Target, a MepB family protein from Flavobacterium: MPTEKTVIDLLPKQLKVIKEAFYDSNKLKITQLTINAESKEYEACAFLLNNKKVVYRQAKITPTKSGQFVTIWKRNSAGITAPFDEEDDFDYFVITVINNEKIGQFIFPKTVLNAKGIISHNSKTGKRGMRVYAPSDAIFSKQAIQTQKWQADFFYVLTEENSAVMKSFRELF

Starting minibinder: GKILNEKEKEEAYKELMKLYKEAKKKGADPSDLKYAKMKIEEFYNNPEPLEFTFHNIRAFLEYLID

Co-folded model of the target and the binder:
């Protein structure tokens, strides 16, 4: 099992910054890290954050500049790319968004991902990519407004020094 | 990561262009279409194209169609 020093050396670049700036001071420990070495574009990895199994990504701003885009595919047992599935062994998607100096994370429970059709369930195939909308992101359609609204319940701003927000964030794990 | 050989690169390019044309027909945002086309051409012109890059471009195009 990797030591804490070894885990730090293996973390994707921005996730390491987030750990050092926000997780360490909130007693949030990353263990059981699995990295796809080729997934640097979206910082794809999986780990245990305290007691919760996390599928991790960092989203990217696209030219449309309404929200951010992130890939959320995996390789299945046959080695073929596929959406995540309700039967996969994870608790949360954790999706980092960075805009200028603001850093936030969406913490999406598996049950929510299932309800929104983001992960596969029975005969319904999930998605290999999605757009996320921070509450402050510009919105240009009714569908995007509705998406931003439900996603807001799962969004945590890390760069603000709000102790109540950070307490609620920590208690998820 | 797997580097695609020339046959695999040609097959990947054909699939990405098919999805690009479908996204355009579905009325995807012109800025996103321009971005997707740039990524497809960058991938095709790369002498060592990664399979993982293909999957990411495909995921974006699928999002534009959906």
């Amino acid at each position: 099992m990797p030591t804490e020093k070894t885990v730090i050396d293996l973390l994707p670049k921005q996730l390491k910054v987030i750990k050092e700036a926000f997780y360490d001071s909130n007693k949030l420990k990353i263990t059981q890290l699995t990295i796809n070495a080729e997934s640097k574009e979206y910082e794809a990895c999986a780990f245990l954050l305290n007691n919760k199994k996390v599928v991790y990504r960092q989203a990217k701003i696209t030219p449309t500049k309404s929200g951010q885009f992130v890939t959320i595919w995996k390789r299945n047992s046959a080695g073929i790319t596929a959406p995540f599935d309700e039967e996969d062994d994870f608790d949360y998607f954790v999706i980092t968004v960075i805009n200028n100096e603001k850093i936030g994370q969406f913490i999406f429970p598996k049950t929510v991902l299932n309800a929104k059709g983001i992960i596969s369930h029975n005969s319904k195939t999930g998605k290999r990519g999605m757009r996320v909308y921070a509450p402050s992101d510009a919105i240009f359609s009714k569908q995007a407004i509705q998406t931003q609204k439900w996603q807001a319940d799962f969004f945590y701003v890390l760069t603000e020094e709000n102790s109540a927000v950070m307490k609620s964030f920590r208690e998820l794990f | 990561g797997k580097i695609l050989n020339e046959k695999e690169k040609e097959e990947a390019y054909k699939e990405l262009m098919k999805l690009y044309k479908e996204a355009k027909k579905k009325g995807a945002d012109p800025s996103d279409l321009k971005y997707a086309k740039m990524k497809i051409e960058e991938f095709y012109n790369n002498p060592e194209p990664l399979e993982f890059t293909f999957h990411n471009i495909r995921a974006f195009l699928e999002y534009l169609i959906d």

Every structure and binding effect described here is a computed prediction, not a measurement.

## Step 1: K2R, S31L, F52S, N56L

Binder K2 has no steady target contact, S31 grazes target P63, and F52 lies against target E38, S39 and W73. Binder N56 hydrogen-bonds to target E41, T71 and W73.

The variant scores below the starting design, which remains the reference, the design each step builds on. L31 reaches target T64 and S52 bonds to target E41 and Y42, but L56 keeps only its packing. Leucine's side chain cannot hydrogen-bond, a likely cost in this polar site.

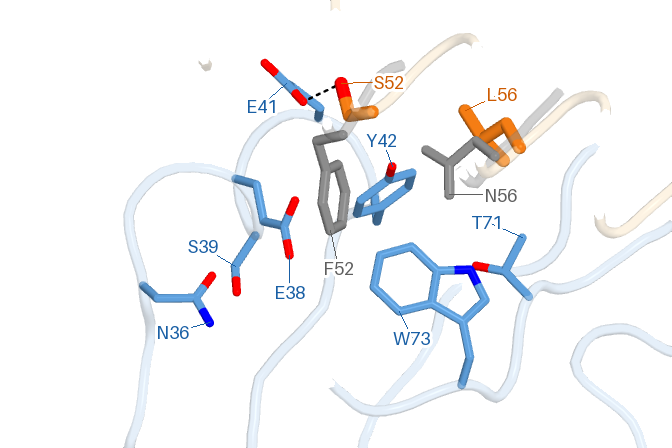
N56L and F52S, with old side chains gray, new ones orange and target residues, including E41, Y42, T71 and W73, blue. Only one of the repeated predictions is pictured each time, with dashes for its possible hydrogen bonds; the text goes by what most predictions agree on, which may be fewer bonds.

## Step 2: F54K

Binder F54, on helix 3, makes no lasting contact with the target.

This edit scores above the reference and is carried forward. K54 has no steady partner either, so contacts do not explain the gain.

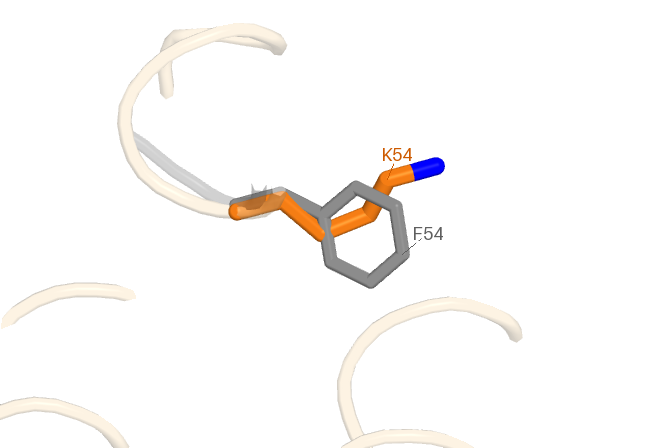
F54K, with no target residue near enough to draw.

## Step 3: D29E, S31Q, F60M, E62Q

Binder D29 and S31 brush target T64 and P63, respectively. F60 rests on target F69, and E62 forms a salt bridge with target R128.

The set scores far below the reference. Q31 meets target T64 and M60 stays on target F69, but neutral Q62 gives up its salt bridge, and binder D32 loses its own to target R131. Leaving both arginines without these acidic partners may explain the drop.

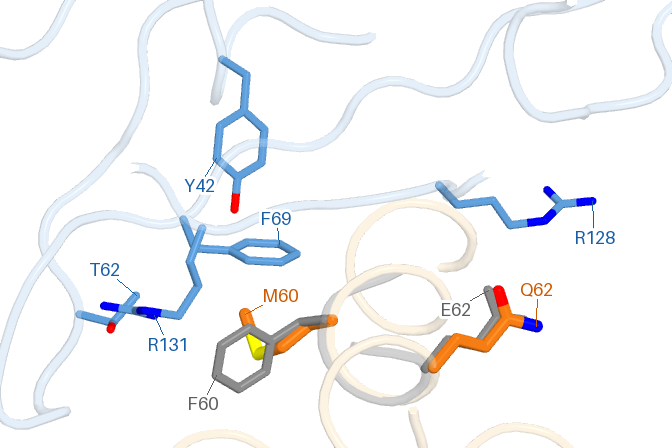
F60M and E62Q near target F69, R128 and R131.

## Step 4: F52E, H55Q, D66Q

Binder F52 lies against target E38 and W73, H55 sits on target W73 and T81, and the terminal D66 pairs with target K127.

Scoring above the reference, this design replaces it. E52 and Q55 preserve the packing and add hydrogen bonds, to the target's S39 backbone and T81 respectively, while Q66 hydrogen-bonds to target K127. The added bonds plausibly outweigh repulsion between E52 and target E38, though no edit is isolated.

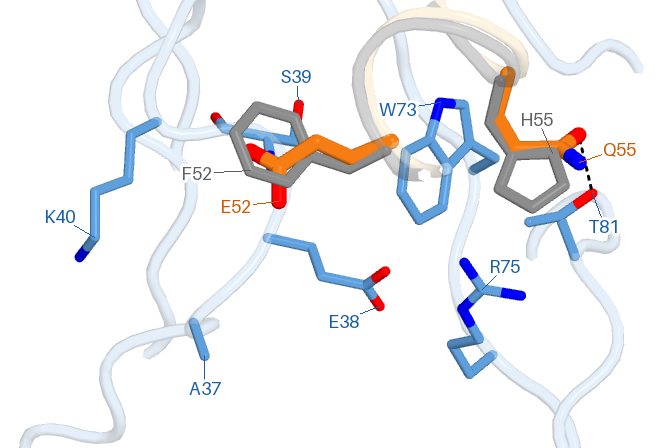
F52E and H55Q beside target E38, S39, W73 and T81.

## Step 5: K18R

Binder K18, on helix 1, has no steady target partner.

The result is about level with the reference, and the edit is not kept. Arginine retains the charge and likewise stays out of the interface.

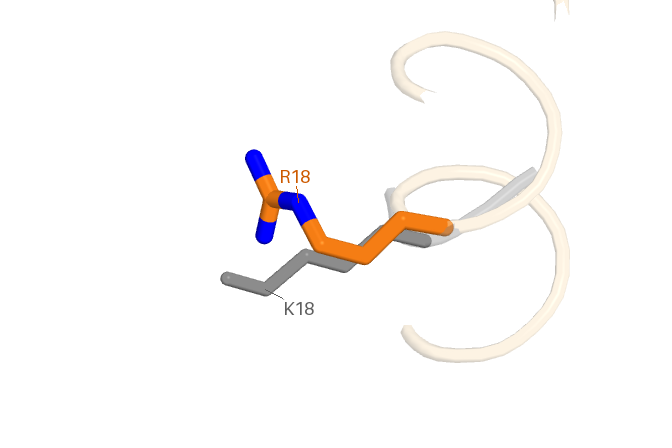
K18R, with no target residue within drawing range.

## Step 6: Q55E, R58E, F60M

Binder Q55 touches target W73 and bonds to target T81, R58 sits near the like-charged target R128, and F60 meets target F69.

These edits score below the reference. Both new glutamates form salt bridges with target R128, yet binder D32 loses its bridge to target R131 and E52 its bond to target S39. Those losses, or the missing aromatic ring at position 60, may outweigh the new pairs.

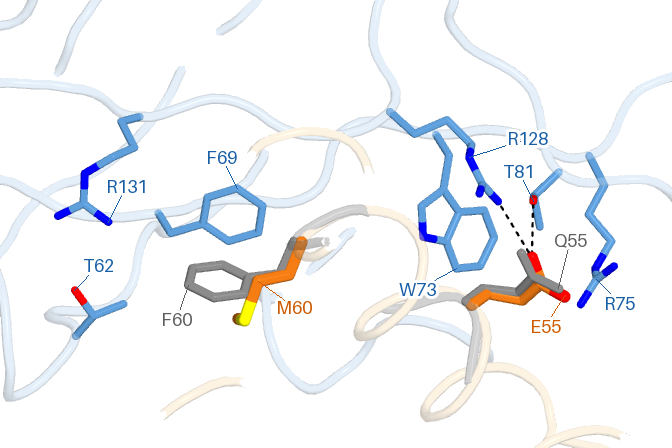
Q55E and F60M with target F69, W73, T81 and R128.

## Step 7: E51L, R58K, Q66E

Binder E51 pairs with target R75, R58 neighbors target R128, and Q66 hydrogen-bonds to target K127.

The design lands far below the reference. K58 still faces a like charge and E66 gains a salt bridge to target K127, but L51 only skims target R75, and binder E52 loses its bond to the target backbone. Removing the acid at 51 is a likely cause.

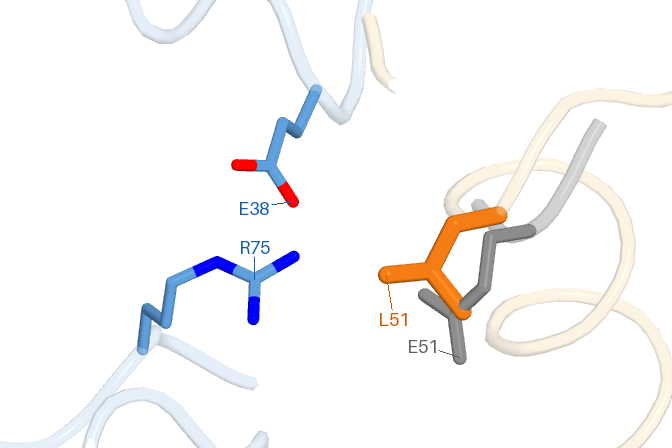
E51L beside target E38 and R75.

## Step 8: D32S, K39E, R58I

On helix 2, binder D32 and K39 form salt bridges with target R131 and E41, respectively. R58 lies near target R128.

Together they score far below the reference. Both bridges vanish, E39 sets an acid beside target E41, and I58 has no steady contact. The spoiled charge pairing probably exceeds any relief from separating the two arginines.

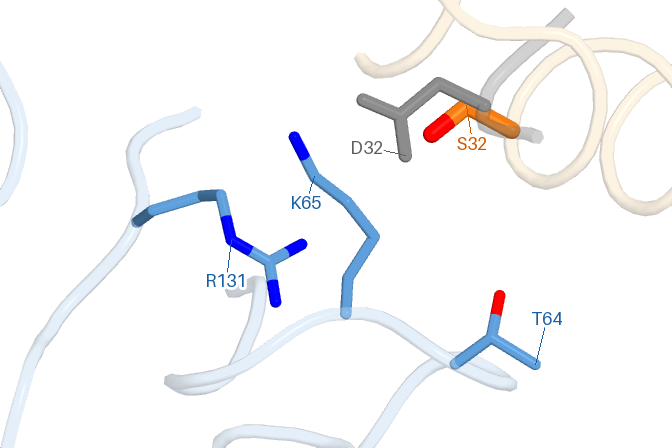
D32S with target T64, K65 and R131.

## Step 9: D29Y, N56I, A59S

Binder D29 has no steady partner, N56 bonds to target E41, T71 and W73, and A59 rests against target R128.

This combination falls far below the reference. Y29 hardly reaches the target, and I56 packs without hydrogen bonds. S59 bonds to target W73, but binder K39 loses its salt bridge. As in step 1, a hydrophobic side chain seems a poor substitute for the amide at 56.

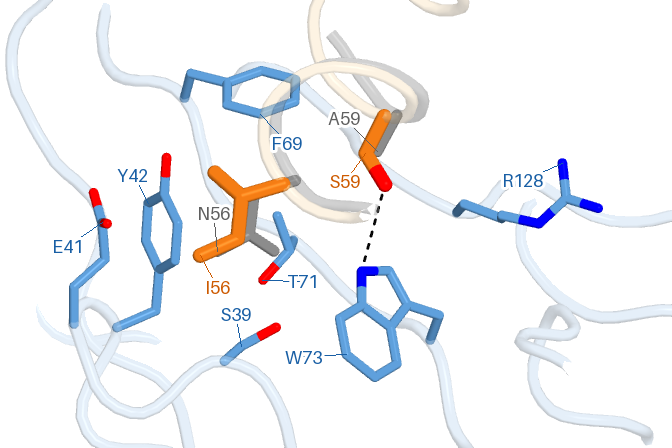
N56I and A59S among target E41, T71, W73 and R128.

## Step 10: D32N, E52D, R58W

Binder D32 pairs with target R131, E52 bonds to the target's S39 backbone, and R58 is close to target R128.

The variant scores below the reference. W58 leans on target R128, while neutral N32 loses the salt bridge. The shorter D52 drops the backbone bond and pairs with target R75 in place of binder E51. Both charge at 32 and reach at 52 may matter.

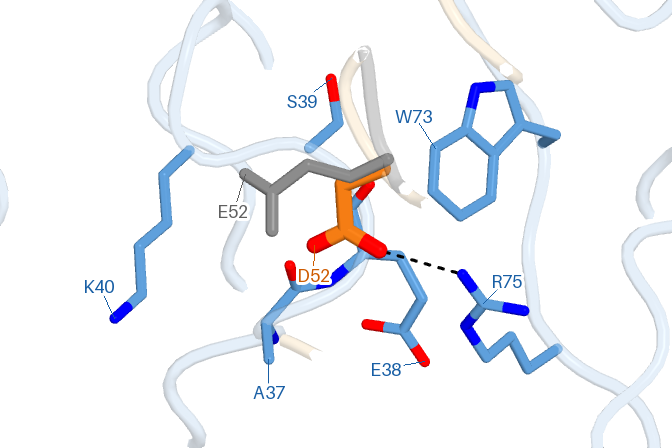
E52D near target E38, S39, W73 and R75.

## Step 11: E52L, F60L, Y63D

Binder E52 touches target E38, S39 and W73. F60 and Y63 both lie on target F69, with Y63 also against target R131.

The outcome is far below the reference. The binder cannot be placed reliably, so there are no new contacts to interpret. Stripping two aromatic rings from around target F69 is one possible cause.

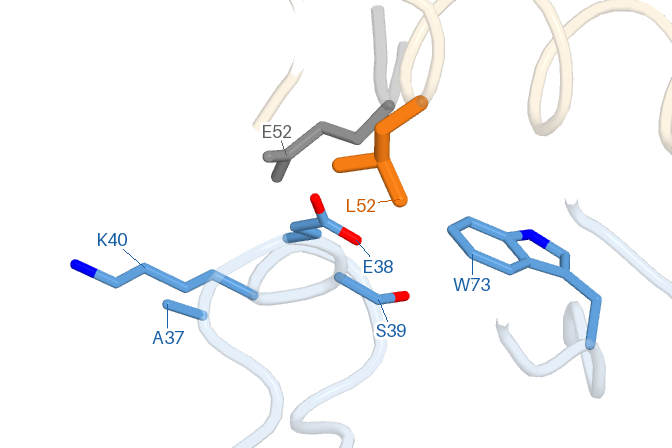
E52L with target E38, S39 and W73.

## Step 12: K21E, P49A, E51D, I65L

Binder E51 bridges to target R75 and lies near target E38. K21 on helix 1, P49 in a loop and I65 on helix 3 lack steady target contacts.

The design scores above the reference, and all four edits carry forward. D51 keeps the same partners and the other three remain outside the interface, so their contacts leave the gain unexplained.

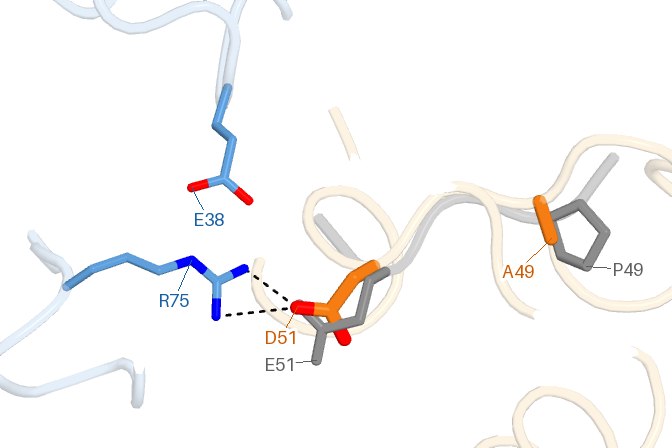
E51D and P49A with target E38 and R75.

## Step 13: D32Q, E52Q, Q55L, Y63D

Binder D32 now pairs with target K65 and R131. E52 and Q55 bond to target S39 and T81, respectively, and Y63 covers target F69 and R131.

This set scores far below the reference. Q32 trades salt bridges for hydrogen bonds, Q52 and L55 pack without bonding, and D63 no longer touches target R131. Binder N56 also loses its bond to target T71. The cost is probably spread across these losses.

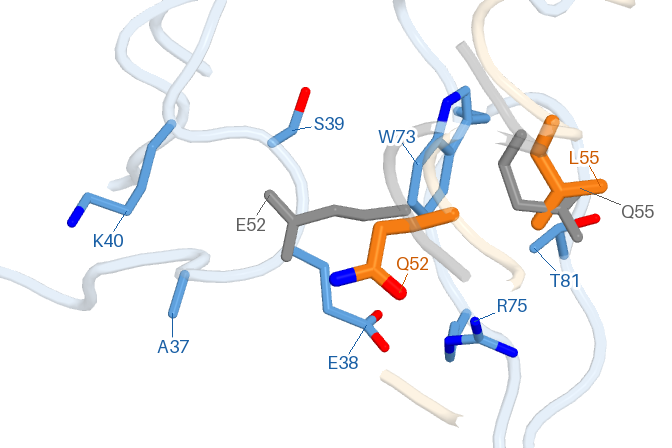
E52Q and Q55L near target S39, W73 and T81.

## Step 14: N56M, E62D, Q66W

Binder N56 bonds to target E41, T71 and W73, E62 pairs with target R128, and Q66 bonds to target K127.

The edits put the design far below the reference. D62 keeps its salt bridge, but M56 merely rests on target T71 and W66 on target K127. Binder K39 also loses its bridge. The missing asparagine bonds are again a likely factor.

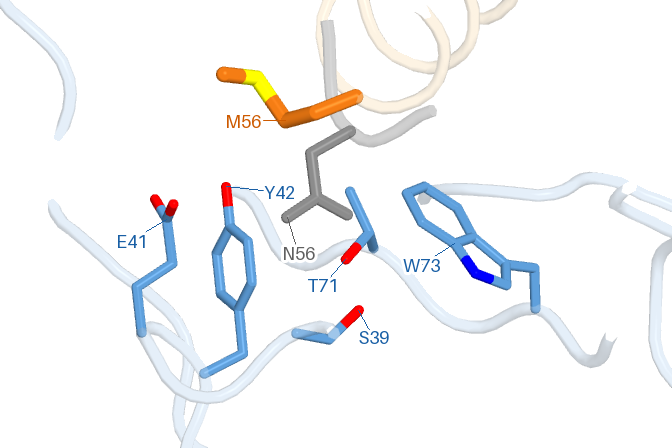
N56M among target E41, Y42, T71 and W73.

## Step 15: E52Y, Y63W, Q66D

Binder E52 bonds to the target's S39 backbone, Y63 lies on target F69 and R131, and Q66 bonds to target K127.

This variant comes in below the reference. Both new aromatics preserve the packing, and D66 forms a salt bridge with target K127. Y52 lacks the backbone bond, which may contribute to the decline.

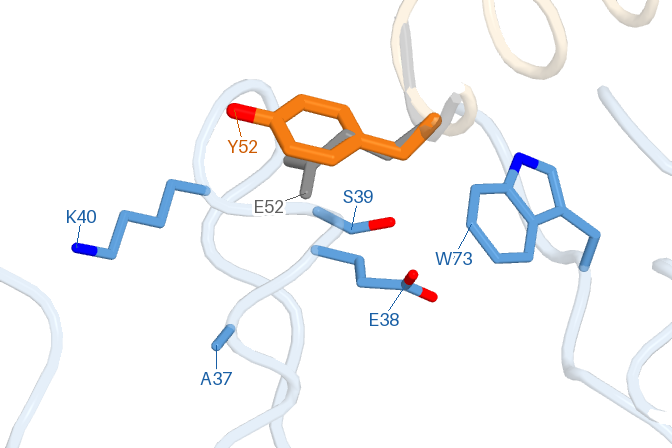
E52Y beside target E38, S39 and W73.

## Step 16: Q66E

Binder Q66 lies against target K127 and hydrogen-bonds to it.

The edit scores about even with the reference and is not adopted. E66 forms a salt bridge with the same lysine, apparently worth no more than the hydrogen bond at this chain end. That suggests the drop in step 7 comes from its other edits.

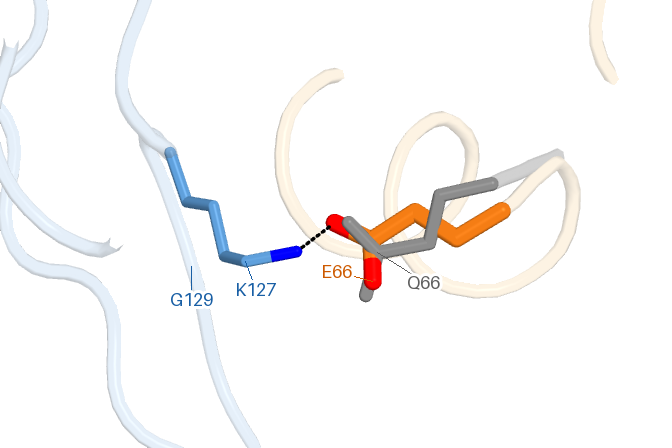
Q66E with target K127 and G129.

## Final design

The best design comes from step 12. It carries K21E, P49A, E51D, F52E, F54K, H55Q, I65L and D66Q, scores far above the start, and has a confidently predicted interface.

Final sequence: GKILNEKEKEEAYKELMKLYEEAKKKGADPSDLKYAKMKIEEFYNNPEALDETKQNIRAFLEYLLQ

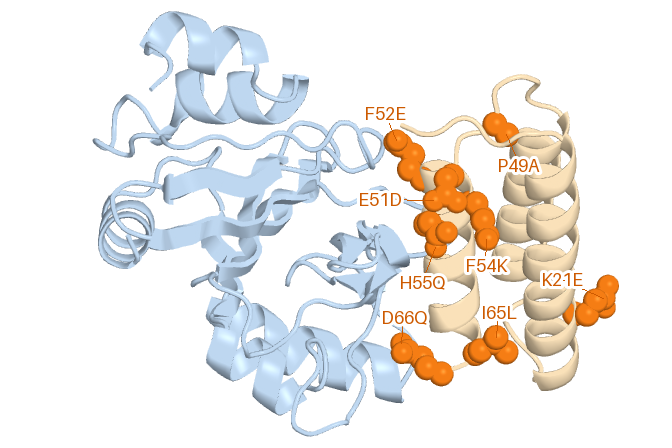
The final complex, with the target pale blue, the binder pale orange and side chains that differ from the start as orange spheres.

## What the target wants

The predictions favor a polar center on binder helix 3: N56 bonding to target E41, T71 and W73, E52 reaching the target's S39 backbone, and Q55 bonding to target T81. Further along, they favor aromatic F60 and Y63 against target F69.

Around this center, they favor complementary charges: acids at binder 32, 51 and 62 for target K65/R131, R75 and R128, respectively, and lysine at 39 for target E41. Position 66 accepts glutamine or glutamate.

Designs with hydrophobic residues at 56, without those acids, or without the rings at 60 or 63 score lower, and extra salt bridges elsewhere do not rescue them. Most edits come in groups, so these preferences for single positions remain inferences.